Engineer: The target is a Brassica replication protein A OB domain-containing protein, possibly just one domain: MKTSEQIPNLSRFNLSPFPDILSQSNVDDVFIDILGEIVGMGEITERKYAGHSTKLLDIQLRDLSETIIECTLWENHAEDVHSYMKNNKTGPVILIGSLMRTKKFNGKISVQNSRFSTKLFLNEEDIDEISEFKKG
The starting nanobody, numbered sequentially along its chain, is: EVQLVESGGGLVQAGGSLRLSCVASGITLGDKRMAWYRQPPGNERDWVATIGDDVQVYADSVKGRFTVSRDNAKNTLYLQMNSLEPEDTATYYCWDFEYFIWGQGTLVTVSS

The two are predicted to dock like this:
Amino acid sequence: MKTSEQIPNLSRFNLSPFPDILSQSNVDDVFIDILGEIVGMGEITERKYAGHSTKLLDIQLRDLSETIIECTLWENHAEDVHSYMKNNKTGPVILIGSLMRTKKFNGKISVQNSRFSTKLFLNEEDIDEISEFKKG
Amino acid sequence: EVQLVESGGGLVQAGGSLRLSCVASGITLGDKRMAWYRQPPGNERDWVATIGDDVQVYADSVKGRFTVSRDNAKNTLYLQMNSLEPEDTATYYCWDFEYFIWGQGTLVTVSS
């Protein structure tokens, strides 16, 4: 599909600050947009359920408030981020995740991509929010 | 061949301190993004700290107690661990975001 349909208008990001995400008492079924620096990354692992194998990658993100959140990426998103980090070994890697979901497990809130709707942007030069993050 | 060799682990009482080292060979650390992870017994590896060219970032569980640093002349990454708690008991690994290579790790045991 062509990039114009997969790249939302930059003025349309409705970024949720990480402290606001972490202060939620309930996890709603609404999508959120996030912006953060990738500061930690594990290995791609697989989880099997009912005969299906699904890849995942756990990462740690930091926003400008210096708040850290845990993020789980699934399937193509896991592979894309893993490959990008391998090829971009210095400097910050800034991630925008549009239409992400929150999850709560054992009292801890984290984020993950939605099943069909998430788009990830990694150090995209023409996205103002990423350029401004790198300045701050 | 790229290798990361961790050392400096051992048995320490709660409240104590240790400094871990990670000597790299086959690769120059420079200003590359590097990290420390730890694997508590019977658990998955957890992120501990990351050092970049101008930045050190820490997991909440260790912030204020651990300090990551490096000495490029010795091609070595360090983790200074202060105010150790039994929950810090784990095998500690350094991690390279480019090659995804683990060493054998260094065991830290914190007794109460």
Where does it sit?

Analyst: Across the target's strand residues V39 to M41, the adjoining E43, and a helix and loop spanning H82 to P92. The nanobody's CDR2 and framework cover the strand, while CDR1 and CDR3 meet the helix and loop. Every structure and effect here is computed, from a model's rating of the predicted interface, and none is measured.

Engineer: What does D31→R/Y58→F/F97→Y do to the nanobody?

Analyst: D31 in CDR1 grazes target T90, Y58 in CDR2 grazes I68, and F97 in CDR3 lies against G40, M41 and M85. Predicted affinity decreases sharply, leaving no reliable pose. A hydroxyl may suit that nonpolar patch poorly, but the three swaps cannot be separated.

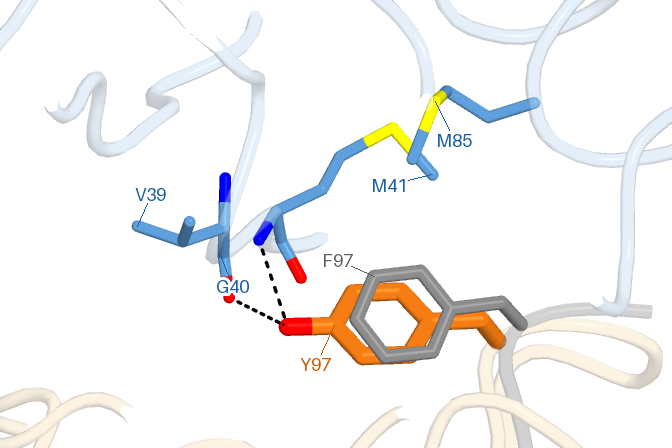
F97→Y near target G40, M41 and M85, with old side chains gray, new ones orange and target residues blue. Only one of the repeated predictions is pictured each time, with dashes for its possible hydrogen bonds; only those that persist from model to model count as bonds in the text.

Engineer: And T50→L/V57→Q/F100→Y?

Analyst: In CDR2, T50 hydrogen-bonds to the target's V39 backbone and V57 touches V39 and R62. CDR3's F100 rests against M41, H82 and K86. The calculation strongly disfavors this candidate and cannot place it confidently. Leucine lacks threonine's hydroxyl, while the other swaps add polarity at packing positions; any could matter.

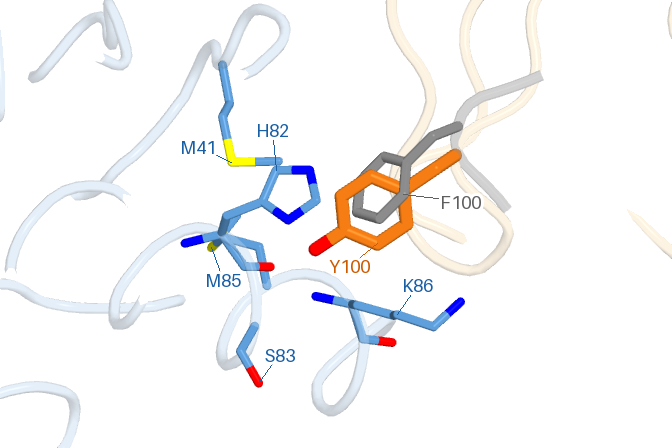
F100→Y, overlaid on the earlier pose, near target M41, H82 and K86.

Engineer: How about G30→E/D53→G/E98→S?

Analyst: G30 in CDR1 and D53 in CDR2 have no lasting contacts. CDR3's E98 forms a salt bridge with target K89 and a backbone hydrogen bond to K86. By the model, this candidate is far less likely to bind. Its pose is uncertain; losing the charge pair or changing loop flexibility could contribute.

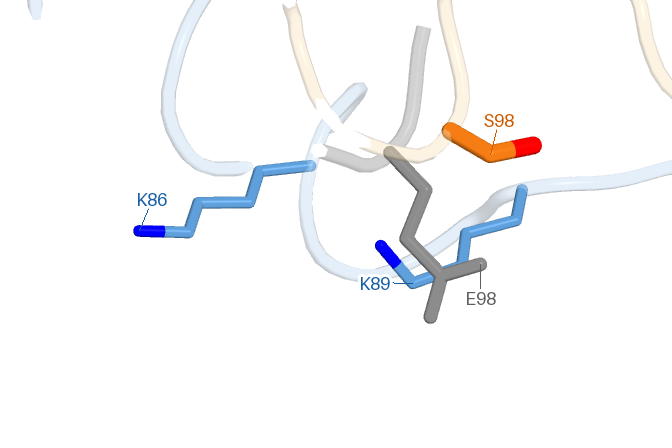
E98→S beside target K86 and K89.

Engineer: What about F97→L alone?

Analyst: That replaces the ring lying over target G40, M41 and M85, and is expected to hurt badly. No dependable pose emerges. Leucine is still nonpolar, so shape probably matters: a branched side chain may fit poorly over the backbone that glycine leaves exposed.

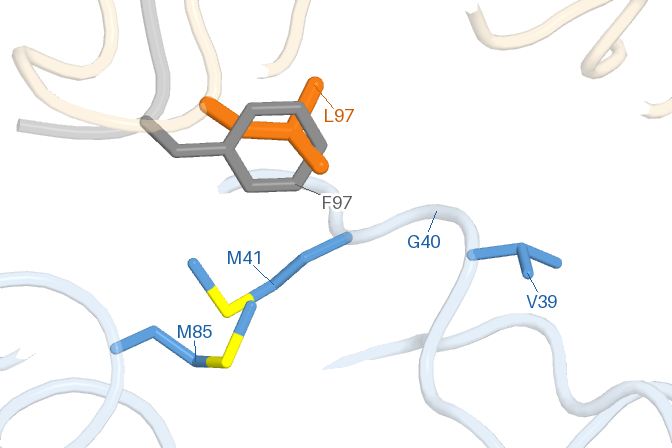
F97→L facing target V39, G40, M41 and M85.

Engineer: And V55→S?

Analyst: V55 in CDR2 only brushes target R62. Predicted affinity increases, and this becomes the working design. Serine makes no persistent contact, so the interface does not explain the gain; a small polar residue may simply suit an exposed position.

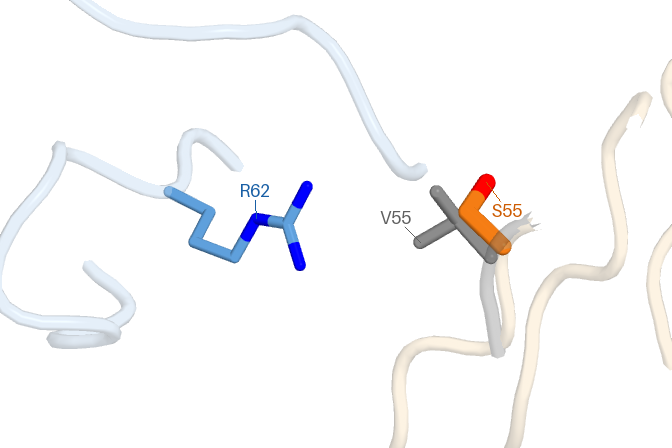
V55→S near target R62.

Engineer: What happens with K32→R/R33→K/T50→E?

Analyst: In CDR1, K32 leans on target K89, while R33 touches M85 and hydrogen-bonds to the backbone of N88, K89 and G91. T50 bonds to V39's backbone. The candidate is far inferior by the score, with no trustworthy pose. Lysine keeps the charge but cannot match arginine's spread of hydrogen bonds, one possible cause among three.

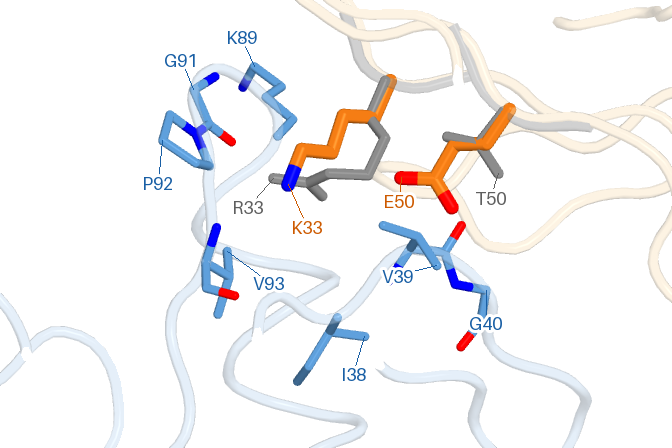
R33→K/T50→E, overlaid on the earlier pose, near target V39, K89 and G91.

Engineer: What does F97→M do?

Analyst: It removes the ring's contacts with target G40, M41 and M85, and is heavily disfavored by the calculation. Methionine retains only G40. CDR1 also loosens: K32 leaves K89, and R33 loses its M85 contact and backbone bond to K89. The ring may help seat that loop here.

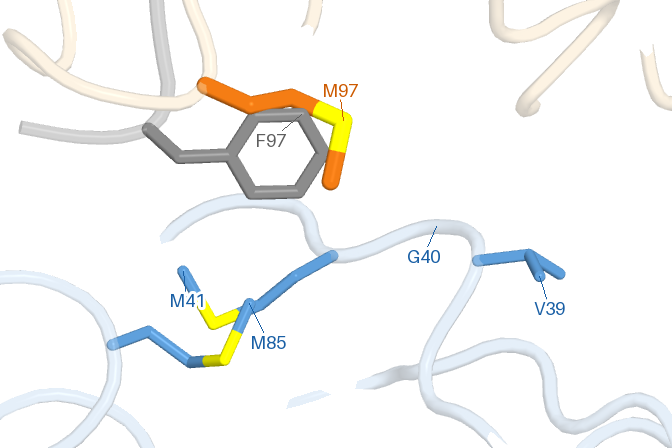
F97→M facing target V39, G40, M41 and M85.

Engineer: And D31→E/Q56→L/E98→S?

Analyst: D31 skims target T90, CDR2's Q56 has no regular partner, and E98 engages K86 and K89. Predicted affinity falls steeply, and the placement is unresolved. The K89 salt bridge is again removed, though neither candidate isolates that swap.

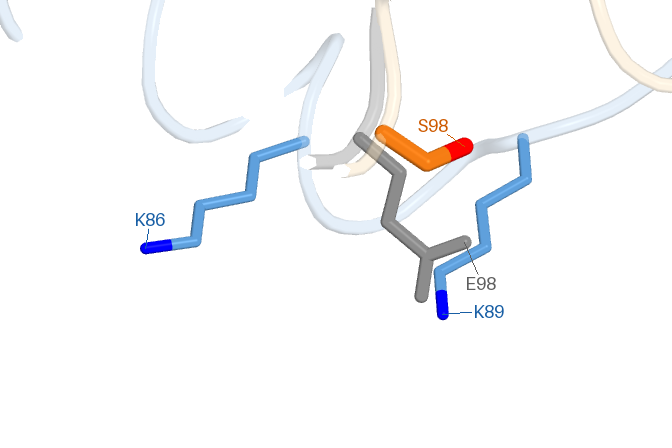
E98→S with target K86 and K89.

Engineer: How does G52→R/F97→M/Y99→N fare?

Analyst: G52 in CDR2 and Y99 in CDR3 make no stable contacts, while F97 covers target G40, M41 and M85. The model finds this candidate more likely to bind, so all three swaps enter the working design. R52 forms a salt bridge with E37 and rests against P92, N99 hydrogen-bonds to K89, and M97 touches only G40. Framework Y37 gains a bond to G42's backbone, although framework W47 loses its bond to V39 and CDR1 loses some K89 contacts. Since F97→M alone is strongly disfavored, one or both accompanying swaps probably compensate.

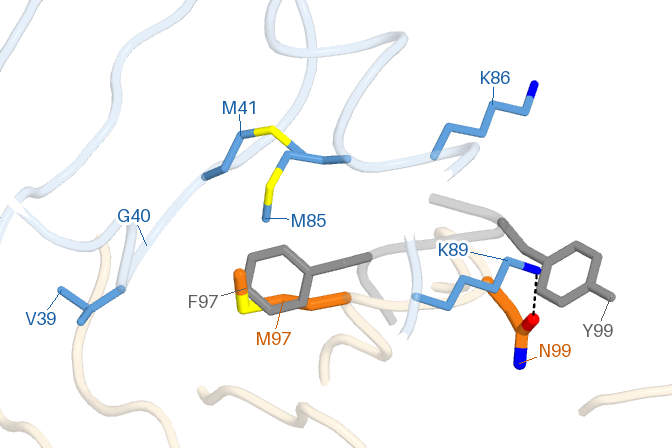
F97→M/Y99→N near target G40, M41, M85 and K89.

Engineer: What about K32→N/R33→Q/R52→Y?

Analyst: K32 now has no steady partner, R33 bonds to target G91's backbone, and R52 meets E37 and P92. These swaps are expected to hurt greatly, and no convincing pose remains. They remove three positive charges, including the partner for E37, which may explain it.

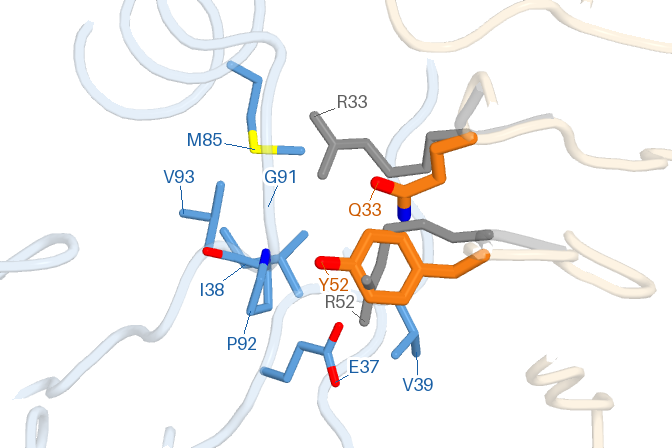
R33→Q/R52→Y, overlaid on the earlier pose, near target E37, G91 and P92.

Engineer: And T50→E by itself?

Analyst: T50 supplies a hydrogen bond to target V39's backbone. The calculation strongly disfavors the swap and settles on no firm pose. Glutamate is longer and charged, and like leucine it lacks the hydroxyl, so this spot probably wants a compact hydrogen-bonding side chain.

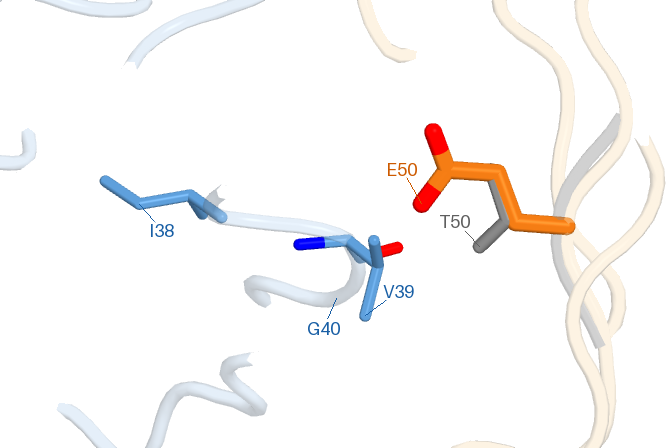
T50→E, overlaid on the earlier pose, beside target I38, V39 and G40.

Engineer: What comes of R33→Y/E98→Q/N99→W?

Analyst: R33 holds target G91's backbone, E98 lies against K89, and N99 hydrogen-bonds to that lysine. By the score, the candidate is much inferior. Y33 bonds to E37 instead, Q98 only grazes K86, W99 finds no lasting partner, and the nanobody's Y37 loses G42. Releasing the target's K89 to G91 loop is a plausible cause.

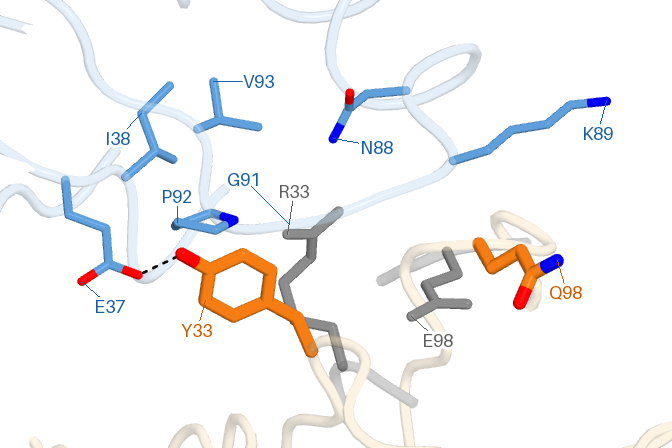
R33→Y/E98→Q near target E37, K89 and G91.

Engineer: And R33→K/R52→K/F100→Q?

Analyst: The arginines engage target G91, E37 and P92, while F100 nestles against M41, H82, M85 and K86. Predicted affinity drops a long way. The nanobody adopts another pose, with K33 bonding to the backbone of target S11 and F13, K52 touching L10, and Q100 meeting V30 and F31. Keeping the charges apparently cannot preserve the site when both arginines and the ring go.

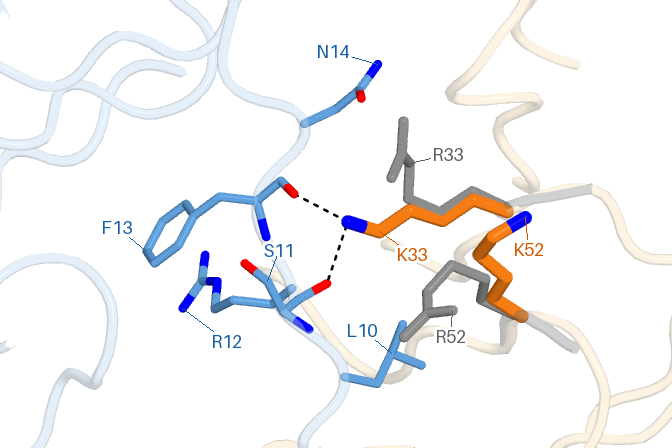
R33→K/R52→K near target L10, S11 and F13, with the old binder overlaid on the new pose.

Engineer: How about R52→K/V57→F/E98→W?

Analyst: R52 contacts target E37 and P92, V57 sits against V39 and R62, and E98 touches K89. This candidate is much less likely to bind, by the model, and its position is uncertain. Two bulky rings could crowd the interface, or lysine could pair less well with E37.

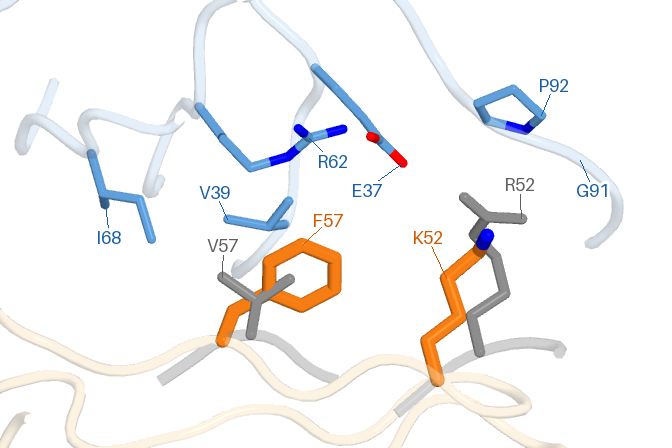
R52→K/V57→F near target E37, V39, R62 and P92.

Engineer: What does R33→Q/E98→T/F100→L do?

Analyst: R33 bonds to target G91, E98 contacts K89, and F100 spans M41, H82, M85 and K86. The combination is expected to hurt considerably. Q33 merely brushes I38 and V39, T98 keeps K89, and L100 reaches only H82 and K86. Losing the G91 bond and methionine contacts probably outweighs a new salt bridge between framework E44 and target R47.

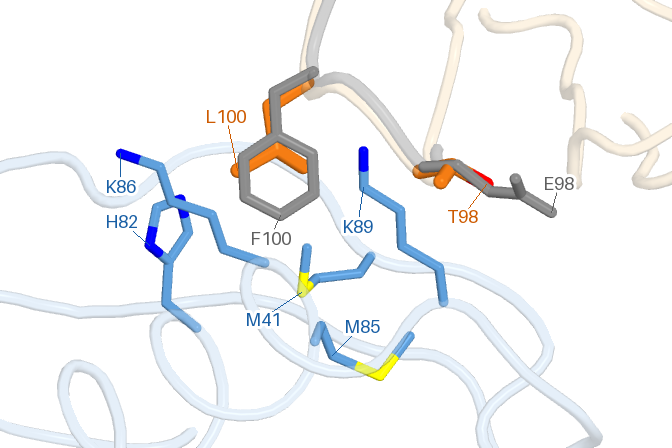
E98→T/F100→L near target M41, H82, M85, K86 and K89.

Engineer: And T28→I/D53→G/E98→S?

Analyst: Neither CDR1's T28 nor D53 has a consistent contact, and E98 rests against target K89. The calculation favors this candidate, making it the working design. S98 keeps that contact and adds hydrogen bonds with K89, including one to its backbone. R33 now also touches K89, and E44 pairs with target R47, while I28 and G53 have no steady partners. The earlier candidates containing E98→S give up a salt bridge already absent here, which may explain the contrast, but no swap is isolated.

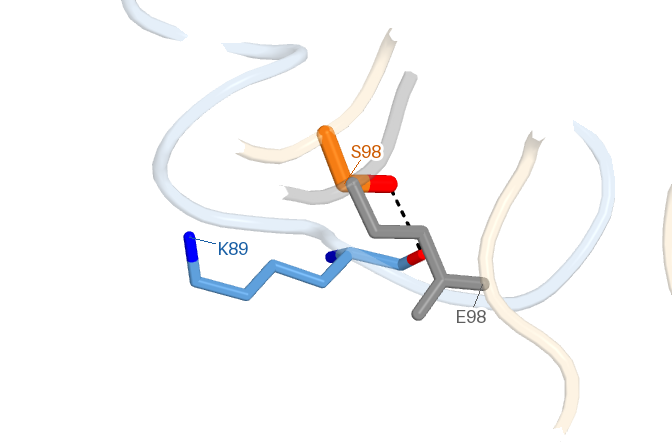
E98→S against target K89.

Engineer: Which design is best overall?

Analyst: This one, carrying T28→I/G52→R/D53→G/V55→S/F97→M/E98→S/Y99→N. It has a confidently modelled interface and is far superior to the start by the score: EVQLVESGGGLVQAGGSLRLSCVASGIILGDKRMAWYRQPPGNERDWVATIRGDSQVYADSVKGRFTVSRDNAKNTLYLQMNSLEPEDTATYYCWDMSNFIWGQGTLVTVSS

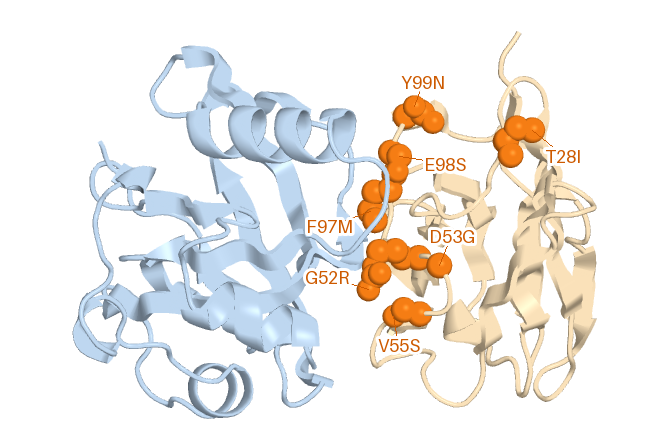
The final complex, target pale blue and nanobody pale orange, with side chains that differ from the start as orange spheres.

Engineer: What does this target want from a binder?

Analyst: The predictions favor nonpolar cover for the target's V39 to M41 strand and neighboring helix, supplied by nanobody W47, V57, M97 and F100. M97 reaches G40, M41 and M85 in the final model, but is favored only alongside other swaps. Exposed target backbone suits hydrogen-bond donors: T50 for V39, Y37 and W95 for M41, and R33 for M85, N88 and G91. Small polar residues at 98 and 99 suit target K89. Around the edge, nanobody R52 pairs with E37, E44 with R47, and W102 bonds to E43, while serine is favored over valine at 55.

The predictions argue against glutamate at 50, and against leucine or methionine alone at 97. Replacing R33, R52, V57 or F100, or putting tryptophan at 98 or 99, also looks risky, though that evidence comes only from combined swaps.